A binder for the sulfur carrier protein ThiS from Chlorobiaceae faces a mixed chemical problem. The site is a stretch of β-strands with exposed hydrophobic side chains, bordered by acidic and basic residues, so a binder has to cover greasy surface while accommodating charges of both signs.

Target sequence: MICITLNGEKREFPSGSSVADLLKLECAALQKVAVVVNENIVRADERASVMLQDNDQVEILVFAGGG

Starting minibinder, 93 residues: NKSRLSFTELMREFLSLLKNPDVTLEKVVKYIAELSKKYDEEDVKKLIKMVIIILIDVFGYSKETIKKEIEKHLPKDGPEIIDFAIKFLKSLQ

Backbone model:
């Protein structure tokens, strides 16, 4: 298990979880989101390959009205 | 390096602006221009990268449209920031 800060709150996830895995658990698949890990934006095509680490600071931003 | 804590606050404030349904590309670029007057160049460059990615990936703006607004509204007293933003925009896939 790793412990991250997600939108200001501590959360635990399995070791080896990707950003894509995080989004599956936290967001509906069709939401438009921006994801920032340790002050770096992680684009949709990178999310499966970027692995969460213990103590990562993660912000998930969901945009209302999807456009 | 007091700016690192303020970068997180800047990021959150900027992202709050993007959630406003009245947001326009012009407002976004003008907000970056205001920040460039108050904050370290490194922090502003990080925000510019993040903003450009969000404008393309989330809001669906074209690179050409973003380039025009950058050239129109970024402050004259920061030409390195304009050049950085345009170079970064061209580098994106």
């Amino acid at each position: 298990m790793i412990c991250i800060t997600l939108n200001g709150e501590k959360r635990e996830f399995p070791s080896g979880s990707s950003v894509a895995d995080l989004l599956k658990l936290e967001c509906a698949a069709l939401q438009k989101v921006a994801v920032v890990v340790n002050e770096n934006i992680v684009r949709a095509d990178e999310r499966a390959s970027v692995m969460l680490q213990d103590n990562d600071q993660v912000e998930i931003l969901v945009f209302a009205g999807g456009g | 390096n007091k700016s690192r804590l303020s970068f997180t606050e800047l990021m959150r404030e900027f992202l709050s602006l993007l959630k406003n349904p009245d947001v326009t590309l012009e407002k976004v670029v003008k907000y970056i221009a205001e920040l460039s007057k108050k904050y370290d160049e490194e922090d502003v460059k990080k925000l510019i990268k993040m903003v450009i990615i969000i404008l393309i990936d989330v809001f669906g703006y074209s690179k050409e449209t973003i380039k025009k607004e950058i050239e129109k509204h970024l402050p004259k007293d920061g030409p390195e920031i304009i050049d950085f933003a345009i170079k970064f925009l061209k580098s994106l896939q």

The binder meets the site with helices 1 and 3. Each variant is made from the current lead, the best design so far, and compared with it. All structures and outcomes here are computed, and none has been checked by experiment.

## Variant 1: position 12

Q: Binder Arg12, in helix 1, forms a salt bridge with target Glu59. Does changing arginine 12 to lysine weaken or strengthen the association?

A: It is predicted to do neither, and the lead stays. Lys12 makes the same salt bridge, so either positive side chain seems to serve.

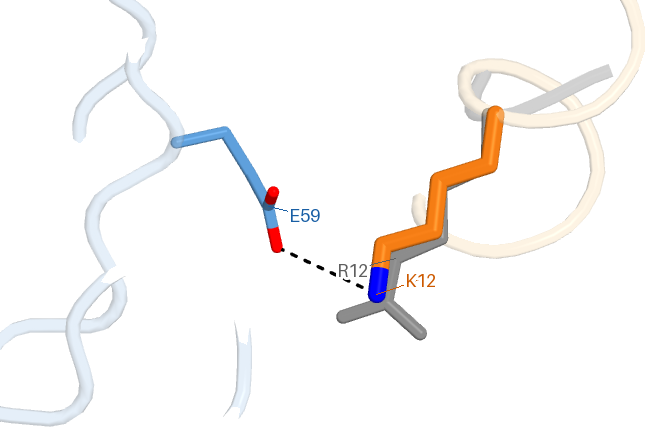
Arginine 12 to lysine beside target Glu59, with the old side chain gray, the new one orange and the target blue. Only one of the repeated predictions is pictured each time, with dashes for its possible hydrogen bonds; the text counts only contacts that most of the models share.

## Variant 2: position 58

Q: Binder Val58, in helix 3, rests against target Phe63. Can I order valine 58 to isoleucine without worrying about losing binding?

A: Yes, binding is predicted to improve, and this becomes the current lead. Ile58 keeps Phe63 and also reaches target Lys32, while binder Leu15 gains contact with Phe63. The extra carbon probably extends the hydrophobic packing.

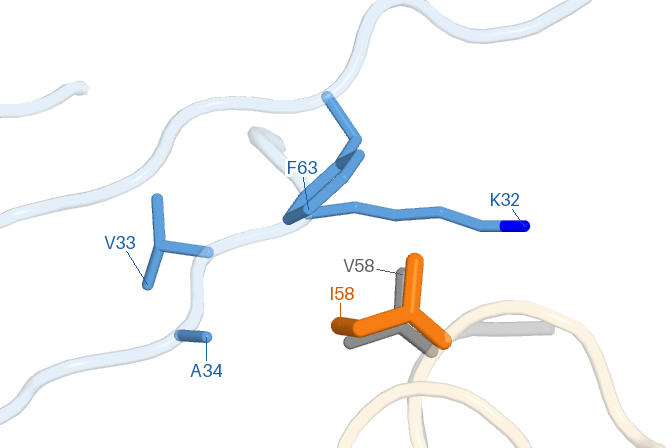
Valine 58 to isoleucine, with target Lys32, Val33, Ala34 and Phe63.

## Variant 3: position 57

Q: Binder Asp57, in helix 3, makes a salt bridge with target Arg43. True or false: aspartate 57 to glutamate would outperform the current lead.

A: False, it is predicted to underperform, so Asp57 stays. Glu57 gives up the salt bridge, instead touching target Ala44 and hydrogen bonding to its backbone. The longer side chain may overshoot the arginine.

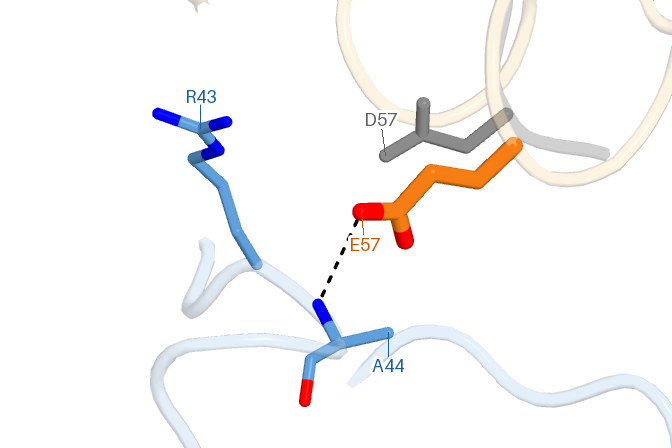
Aspartate 57 to glutamate, with target Arg43 and Ala44.

## Variant 4: positions 58 and 93

Q: Binder Ile58 touches target Lys32 and Phe63, while the terminal Gln93 grazes target Arg43. Compared with the current lead, does isoleucine 58 to methionine plus glutamine 93 to asparagine improve binding?

A: No, predicted binding declines, and neither is kept. Met58 adds target Val33 and Ala34 to its contacts, but binder Leu15 loses Phe63. Asn93 remains peripheral. Flexible methionine may fit less snugly than branched isoleucine, although its effect is not isolated.

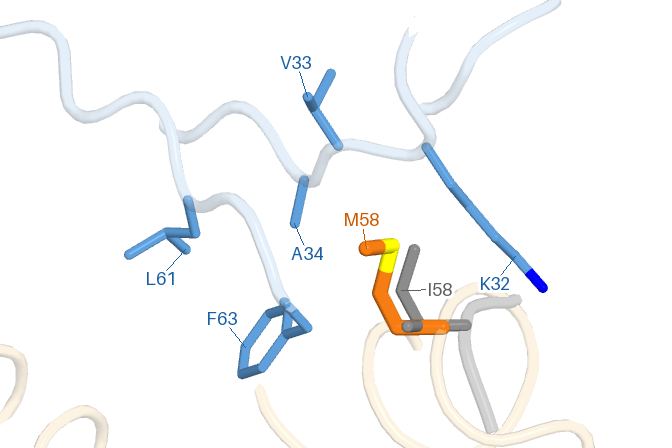
Isoleucine 58 to methionine, with target Lys32, Val33, Ala34, Leu61 and Phe63.

## Variant 5: positions 12, 50 and 80

Q: Binder Arg12 pairs with target Glu59, Met50 in helix 3 skims target Val36 and Ile41, and Glu80 in helix 5 has no lasting contact. Suppose arginine 12 to tyrosine, methionine 50 to threonine and glutamate 80 to aspartate are introduced. What happens to binding?

A: Little change is predicted, and the lead stands. Tyr12 hydrogen bonds to Glu59 and lies against it and target Leu61, perhaps making up for the lost salt bridge. Thr50 and Asp80 are as uninvolved as their predecessors.

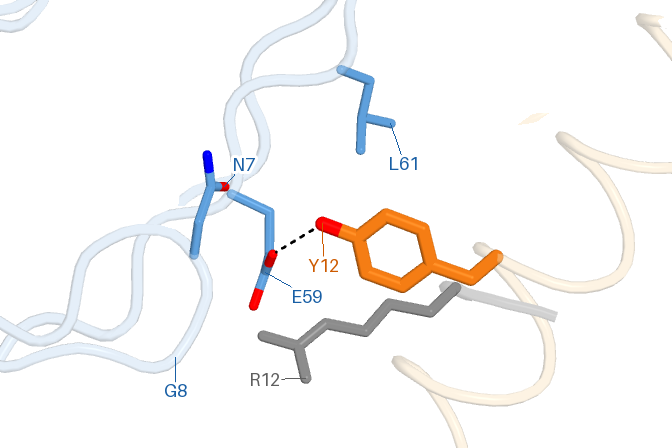
Arginine 12 to tyrosine, with target Asn7, Gly8, Glu59 and Leu61.

## Variant 6: positions 15 and 57

Q: Binder Leu15, in helix 1, covers target Leu61 and Phe63, and Asp57 pairs with target Arg43. Does leucine 15 to alanine plus aspartate 57 to glutamate weaken or strengthen the association?

A: The modelled association is about the same, so neither is adopted. Ala15 reaches only Leu61, while binder Lys19 picks up Phe63. Glu57 touches Arg43 and again bonds to the backbone of target Ala44. The contacts do not clearly explain why the pair ties when Glu57 alone falls behind.

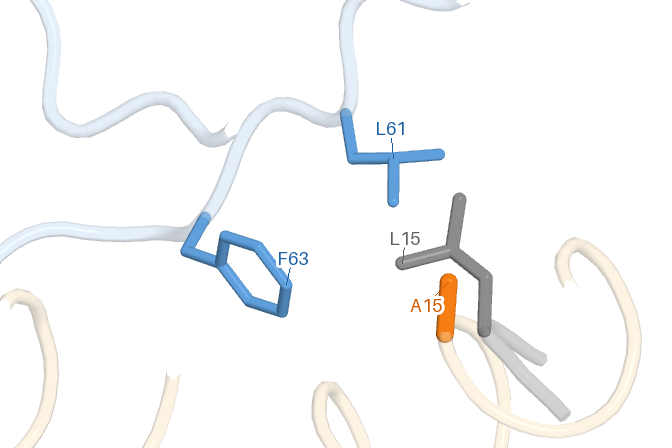
Leucine 15 to alanine, with target Leu61 and Phe63.

## Variant 7: positions 53 and 93

Q: Binder Ile53, in helix 3, sits against target Ile41 and Arg43, and binder Gln93 brushes that arginine. Can I order isoleucine 53 to valine with glutamine 93 to methionine without losing binding?

A: Yes, binding is expected to hold steady, though the lead is unchanged. Val53 keeps both contacts and Met93 stays marginal, suggesting that isoleucine's extra carbon is dispensable here.

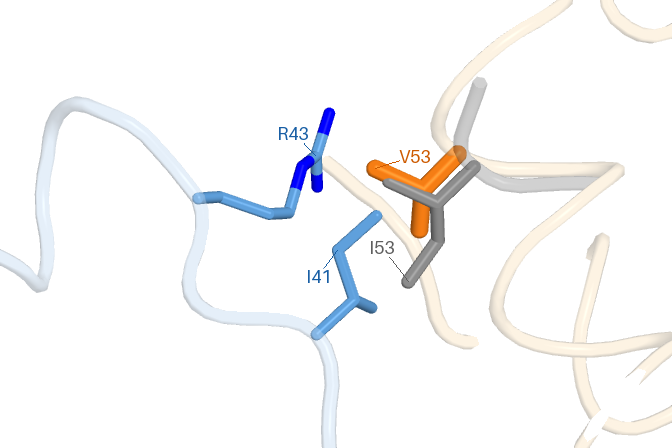
Isoleucine 53 to valine, with target Ile41 and Arg43.

## Variant 8: position 8

Q: Binder Thr8, in helix 1, only just reaches target Glu59. True or false: threonine 8 to arginine would outperform the current lead.

A: False, the two are predicted to tie, and the lead stays. Arg8 forms a salt bridge with Glu59, which may add little because binder Arg12 already pairs with that carboxylate.

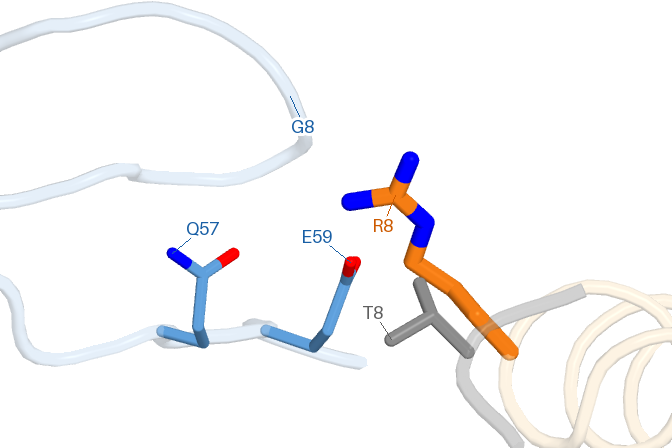
Threonine 8 to arginine, with target Gly8, Gln57 and Glu59.

## Variant 9: positions 19 and 53

Q: Binder Lys19, in helix 1, hydrogen bonds to the backbone of target Val62, and Ile53 meets target Ile41 and Arg43. Does the version with lysine 19 to tyrosine and isoleucine 53 to tyrosine improve on the current lead?

A: No, computed binding declines, and both are dropped. Tyr19 keeps the hydrogen bond and leans on target Val62 and Phe63. Tyr53 retains its neighbors, but binder Met11 loses target Val36. The added bulk may shift how the helices sit, and either ring could be responsible.

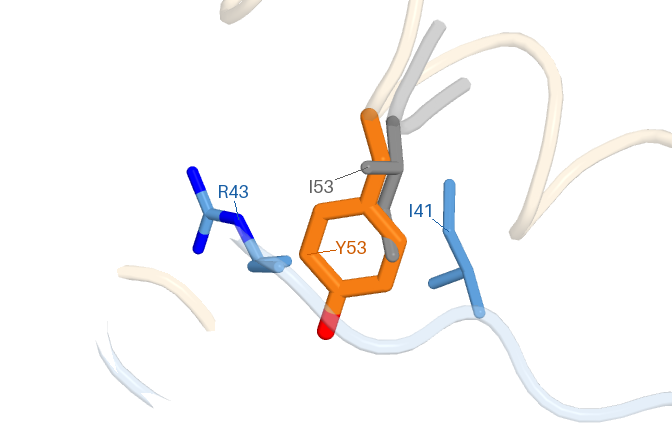
Isoleucine 53 to tyrosine, with target Ile41 and Arg43.

## Variant 10: positions 8, 12 and 53

Q: Binder Thr8 grazes target Glu59, Arg12 pairs with it, and Ile53 touches target Ile41 and Arg43. Suppose threonine 8 to arginine, arginine 12 to tyrosine and isoleucine 53 to valine are introduced. What happens to binding?

A: It is predicted to improve, and all three enter the current lead. Arg8 takes over the Glu59 salt bridge and hydrogen bonds to the backbone of target Asn7. Tyr12 hydrogen bonds to Glu59 and covers target Leu61. Val53 keeps its contacts, and binder Leu92 gains Arg43.

Each replacement has appeared in a variant that tied, so the benefit may depend on the combination. Plausibly, supplying the charge from position 8 frees position 12 for aromatic packing.

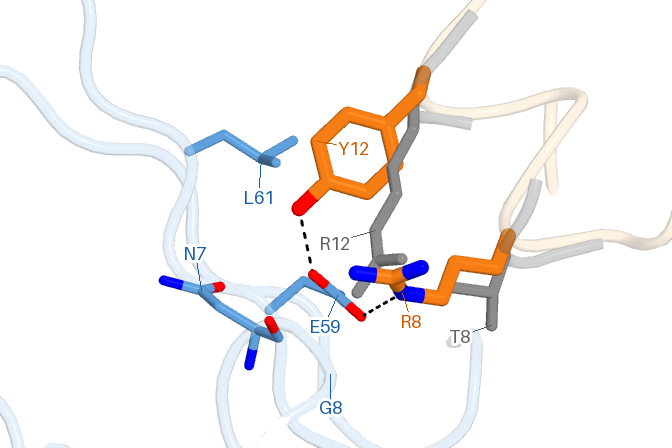
Arginine 12 to tyrosine and threonine 8 to arginine, with target Asn7, Gly8, Glu59 and Leu61.

## Variant 11: position 53

Q: Binder Val53 lies against target Ile41 and Arg43. Does valine 53 to tyrosine weaken or strengthen the association?

A: It weakens the predicted association, so Val53 stays. Tyr53 touches the same residues, but binder Leu92 loses Arg43. Together with variant 9, this suggests that the spot suits a compact aliphatic side chain better than a ring.

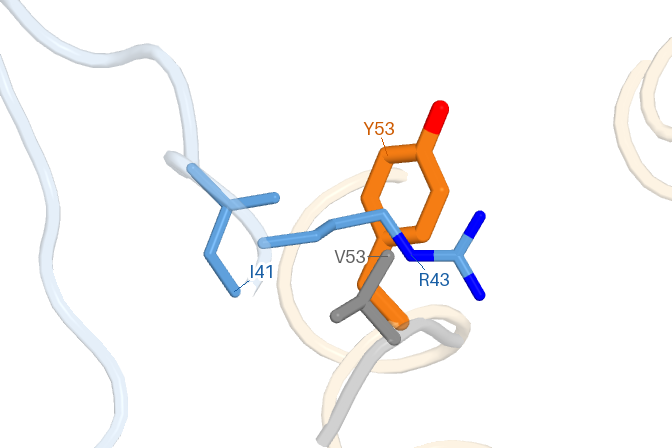
Valine 53 to tyrosine, with target Ile41 and Arg43.

## Variant 12: positions 1 and 15

Q: The binder's terminal Asn1 has no stable target contact, and Leu15 covers target Leu61 and Phe63. Can I order asparagine 1 to serine with leucine 15 to glutamine without losing binding?

A: Yes, binding is expected to improve, and both are carried forward. Gln15 preserves both contacts and adds a hydrogen bond to the backbone of target Val62. Binder Ile58 gains target Ala34 but loses a backbone hydrogen bond to target Lys32. Ser1 remains unengaged, so Gln15 is the likelier contributor, though it is not tested alone.

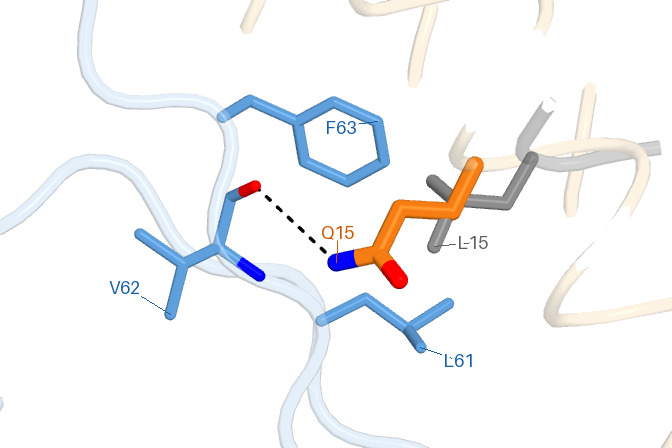
Leucine 15 to glutamine, with target Leu61, Val62 and Phe63.

## Variant 13: positions 12, 18 and 53

Q: Binder Tyr12 engages target Glu59 and Leu61, Leu18 in helix 1 touches target Phe63, and Val53 meets target Ile41 and Arg43. True or false: combining tyrosine 12 to serine, leucine 18 to isoleucine and valine 53 to isoleucine would outperform the current lead.

A: False, it is predicted to underperform by a wide margin and is discarded. Ile18 and Ile53 keep their partners, but Ser12 makes no lasting contact, and binder Gln15 loses target Val62 and Phe63. Serine is probably too short to anchor helix 1, although the other replacements may share the blame.

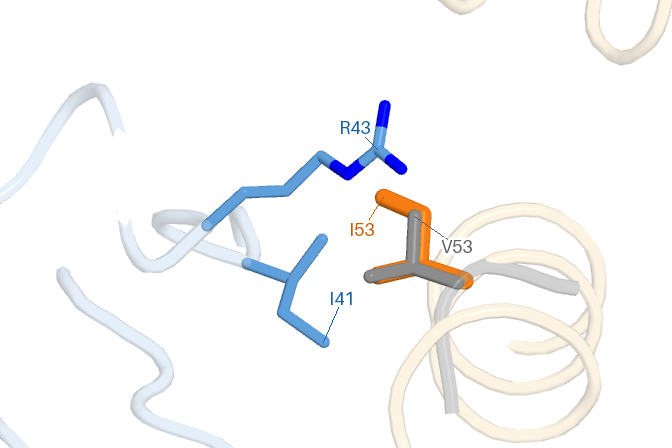
Valine 53 to isoleucine, with target Ile41 and Arg43.

## Variant 14: position 54

Q: Binder Ile54, in helix 3, nestles against target Ala34 and Phe63. Compared with the current lead, does isoleucine 54 to tryptophan improve binding?

A: No, modelled binding declines, and Ile54 stays. Trp54 keeps both partners, and it and binder Met11 gain target Leu61. Despite these additions, the large ring may crowd the middle of the interface.

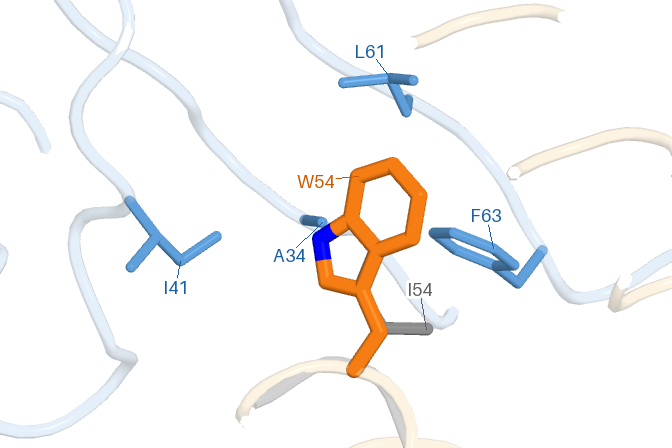
Isoleucine 54 to tryptophan, with target Ala34, Ile41, Leu61 and Phe63.

## Variant 15: position 57

Q: Binder Asp57 still pairs with target Arg43. Suppose aspartate 57 to phenylalanine is introduced. What happens to binding?

A: It is predicted to weaken sharply, and Asp57 is retained. The binder cannot be placed reliably on the target, so its new contacts are unknown. A likely cause is that a bulky, uncharged ring cannot replace the salt bridge.

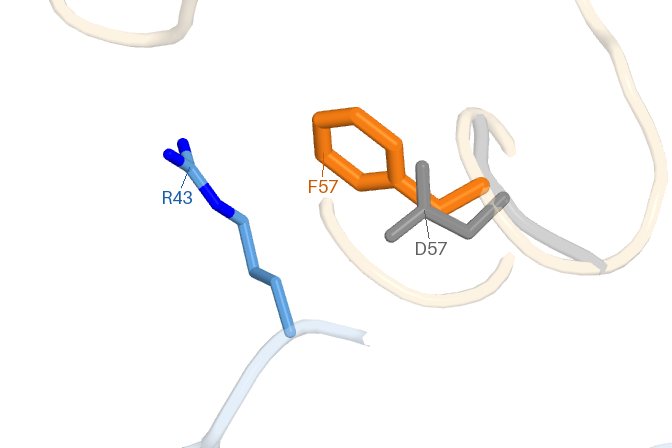
Aspartate 57 to phenylalanine, with target Arg43.

## Variant 16: positions 7 and 12

Q: Binder Phe7, in helix 1, rests on target Glu39, and Tyr12 engages target Glu59 and Leu61. Does phenylalanine 7 to tyrosine plus tyrosine 12 to histidine weaken or strengthen the association?

A: Neither, by prediction, and the lead stands. Tyr7 stays on Glu39. His12 loses Leu61 but still touches and hydrogen bonds to Glu59, so a smaller polar ring appears adequate.

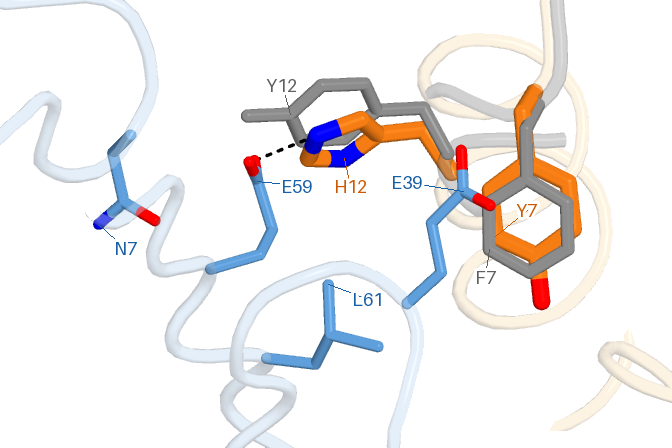
Tyrosine 12 to histidine and phenylalanine 7 to tyrosine, with target Asn7, Glu39, Glu59 and Leu61.

## Variant 17: position 15

Q: Binder Gln15 touches target Leu61 and Phe63 and bonds to the backbone of target Val62. Can I order glutamine 15 to glutamate without losing binding?

A: Yes, predicted binding holds steady, though Gln15 stays. Glu15 keeps the packing without the hydrogen bond, which suggests that this bond alone does not explain the gain in variant 12.

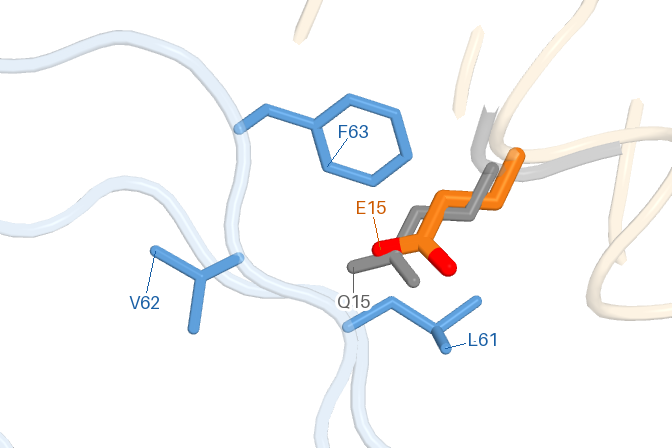
Glutamine 15 to glutamate, with target Leu61, Val62 and Phe63.

## What the predictions favor

The best design overall is variant 12: SKSRLSFRELMYEFQSLLKNPDVTLEKVVKYIAELSKKYDEEDVKKLIKMVIVILIDIFGYSKETIKKEIEKHLPKDGPEIIDFAIKFLKSLQ

It is predicted to bind far better than the start, with a confidently modelled interface. Its new residues are Ser1, Arg8, Tyr12, Gln15, Val53 and Ile58.

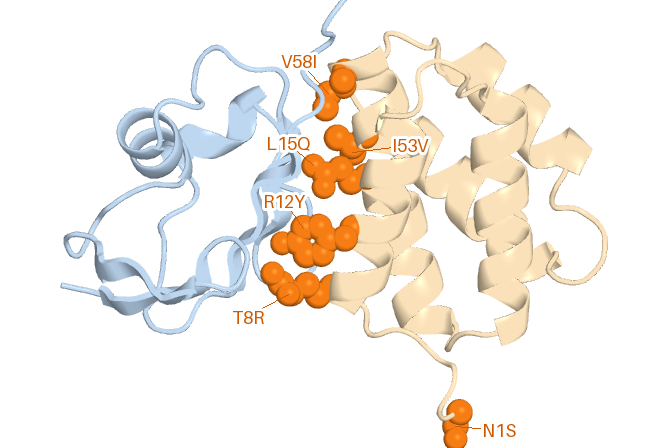
The final complex, with the target pale blue, the binder pale orange and side chains that differ from the start as orange spheres.

On binder helix 1, the predictions favor arginine at 8 together with a hydrogen-bonding ring at 12, both engaging target Glu59. Glutamine or glutamate suits position 15, lying across target Leu61 and Phe63. Binder Leu18, Lys19 and Phe59 also surround Phe63, while binder Met11 and Met50 cover target Val36, and binder Phe7 and Lys46 meet target Glu39.

On helix 3, they favor branched aliphatic side chains: valine at 53 against target Ile41, and isoleucine at 54 and 58 against target Ala34 and Phe63. Aspartate at 57 is the preferred partner for target Arg43. They disfavor large rings at 53, 54 and 57 and, less consistently, glutamate at 57. Serine at 12 and methionine at 58 also look best avoided, though each appears only alongside other replacements.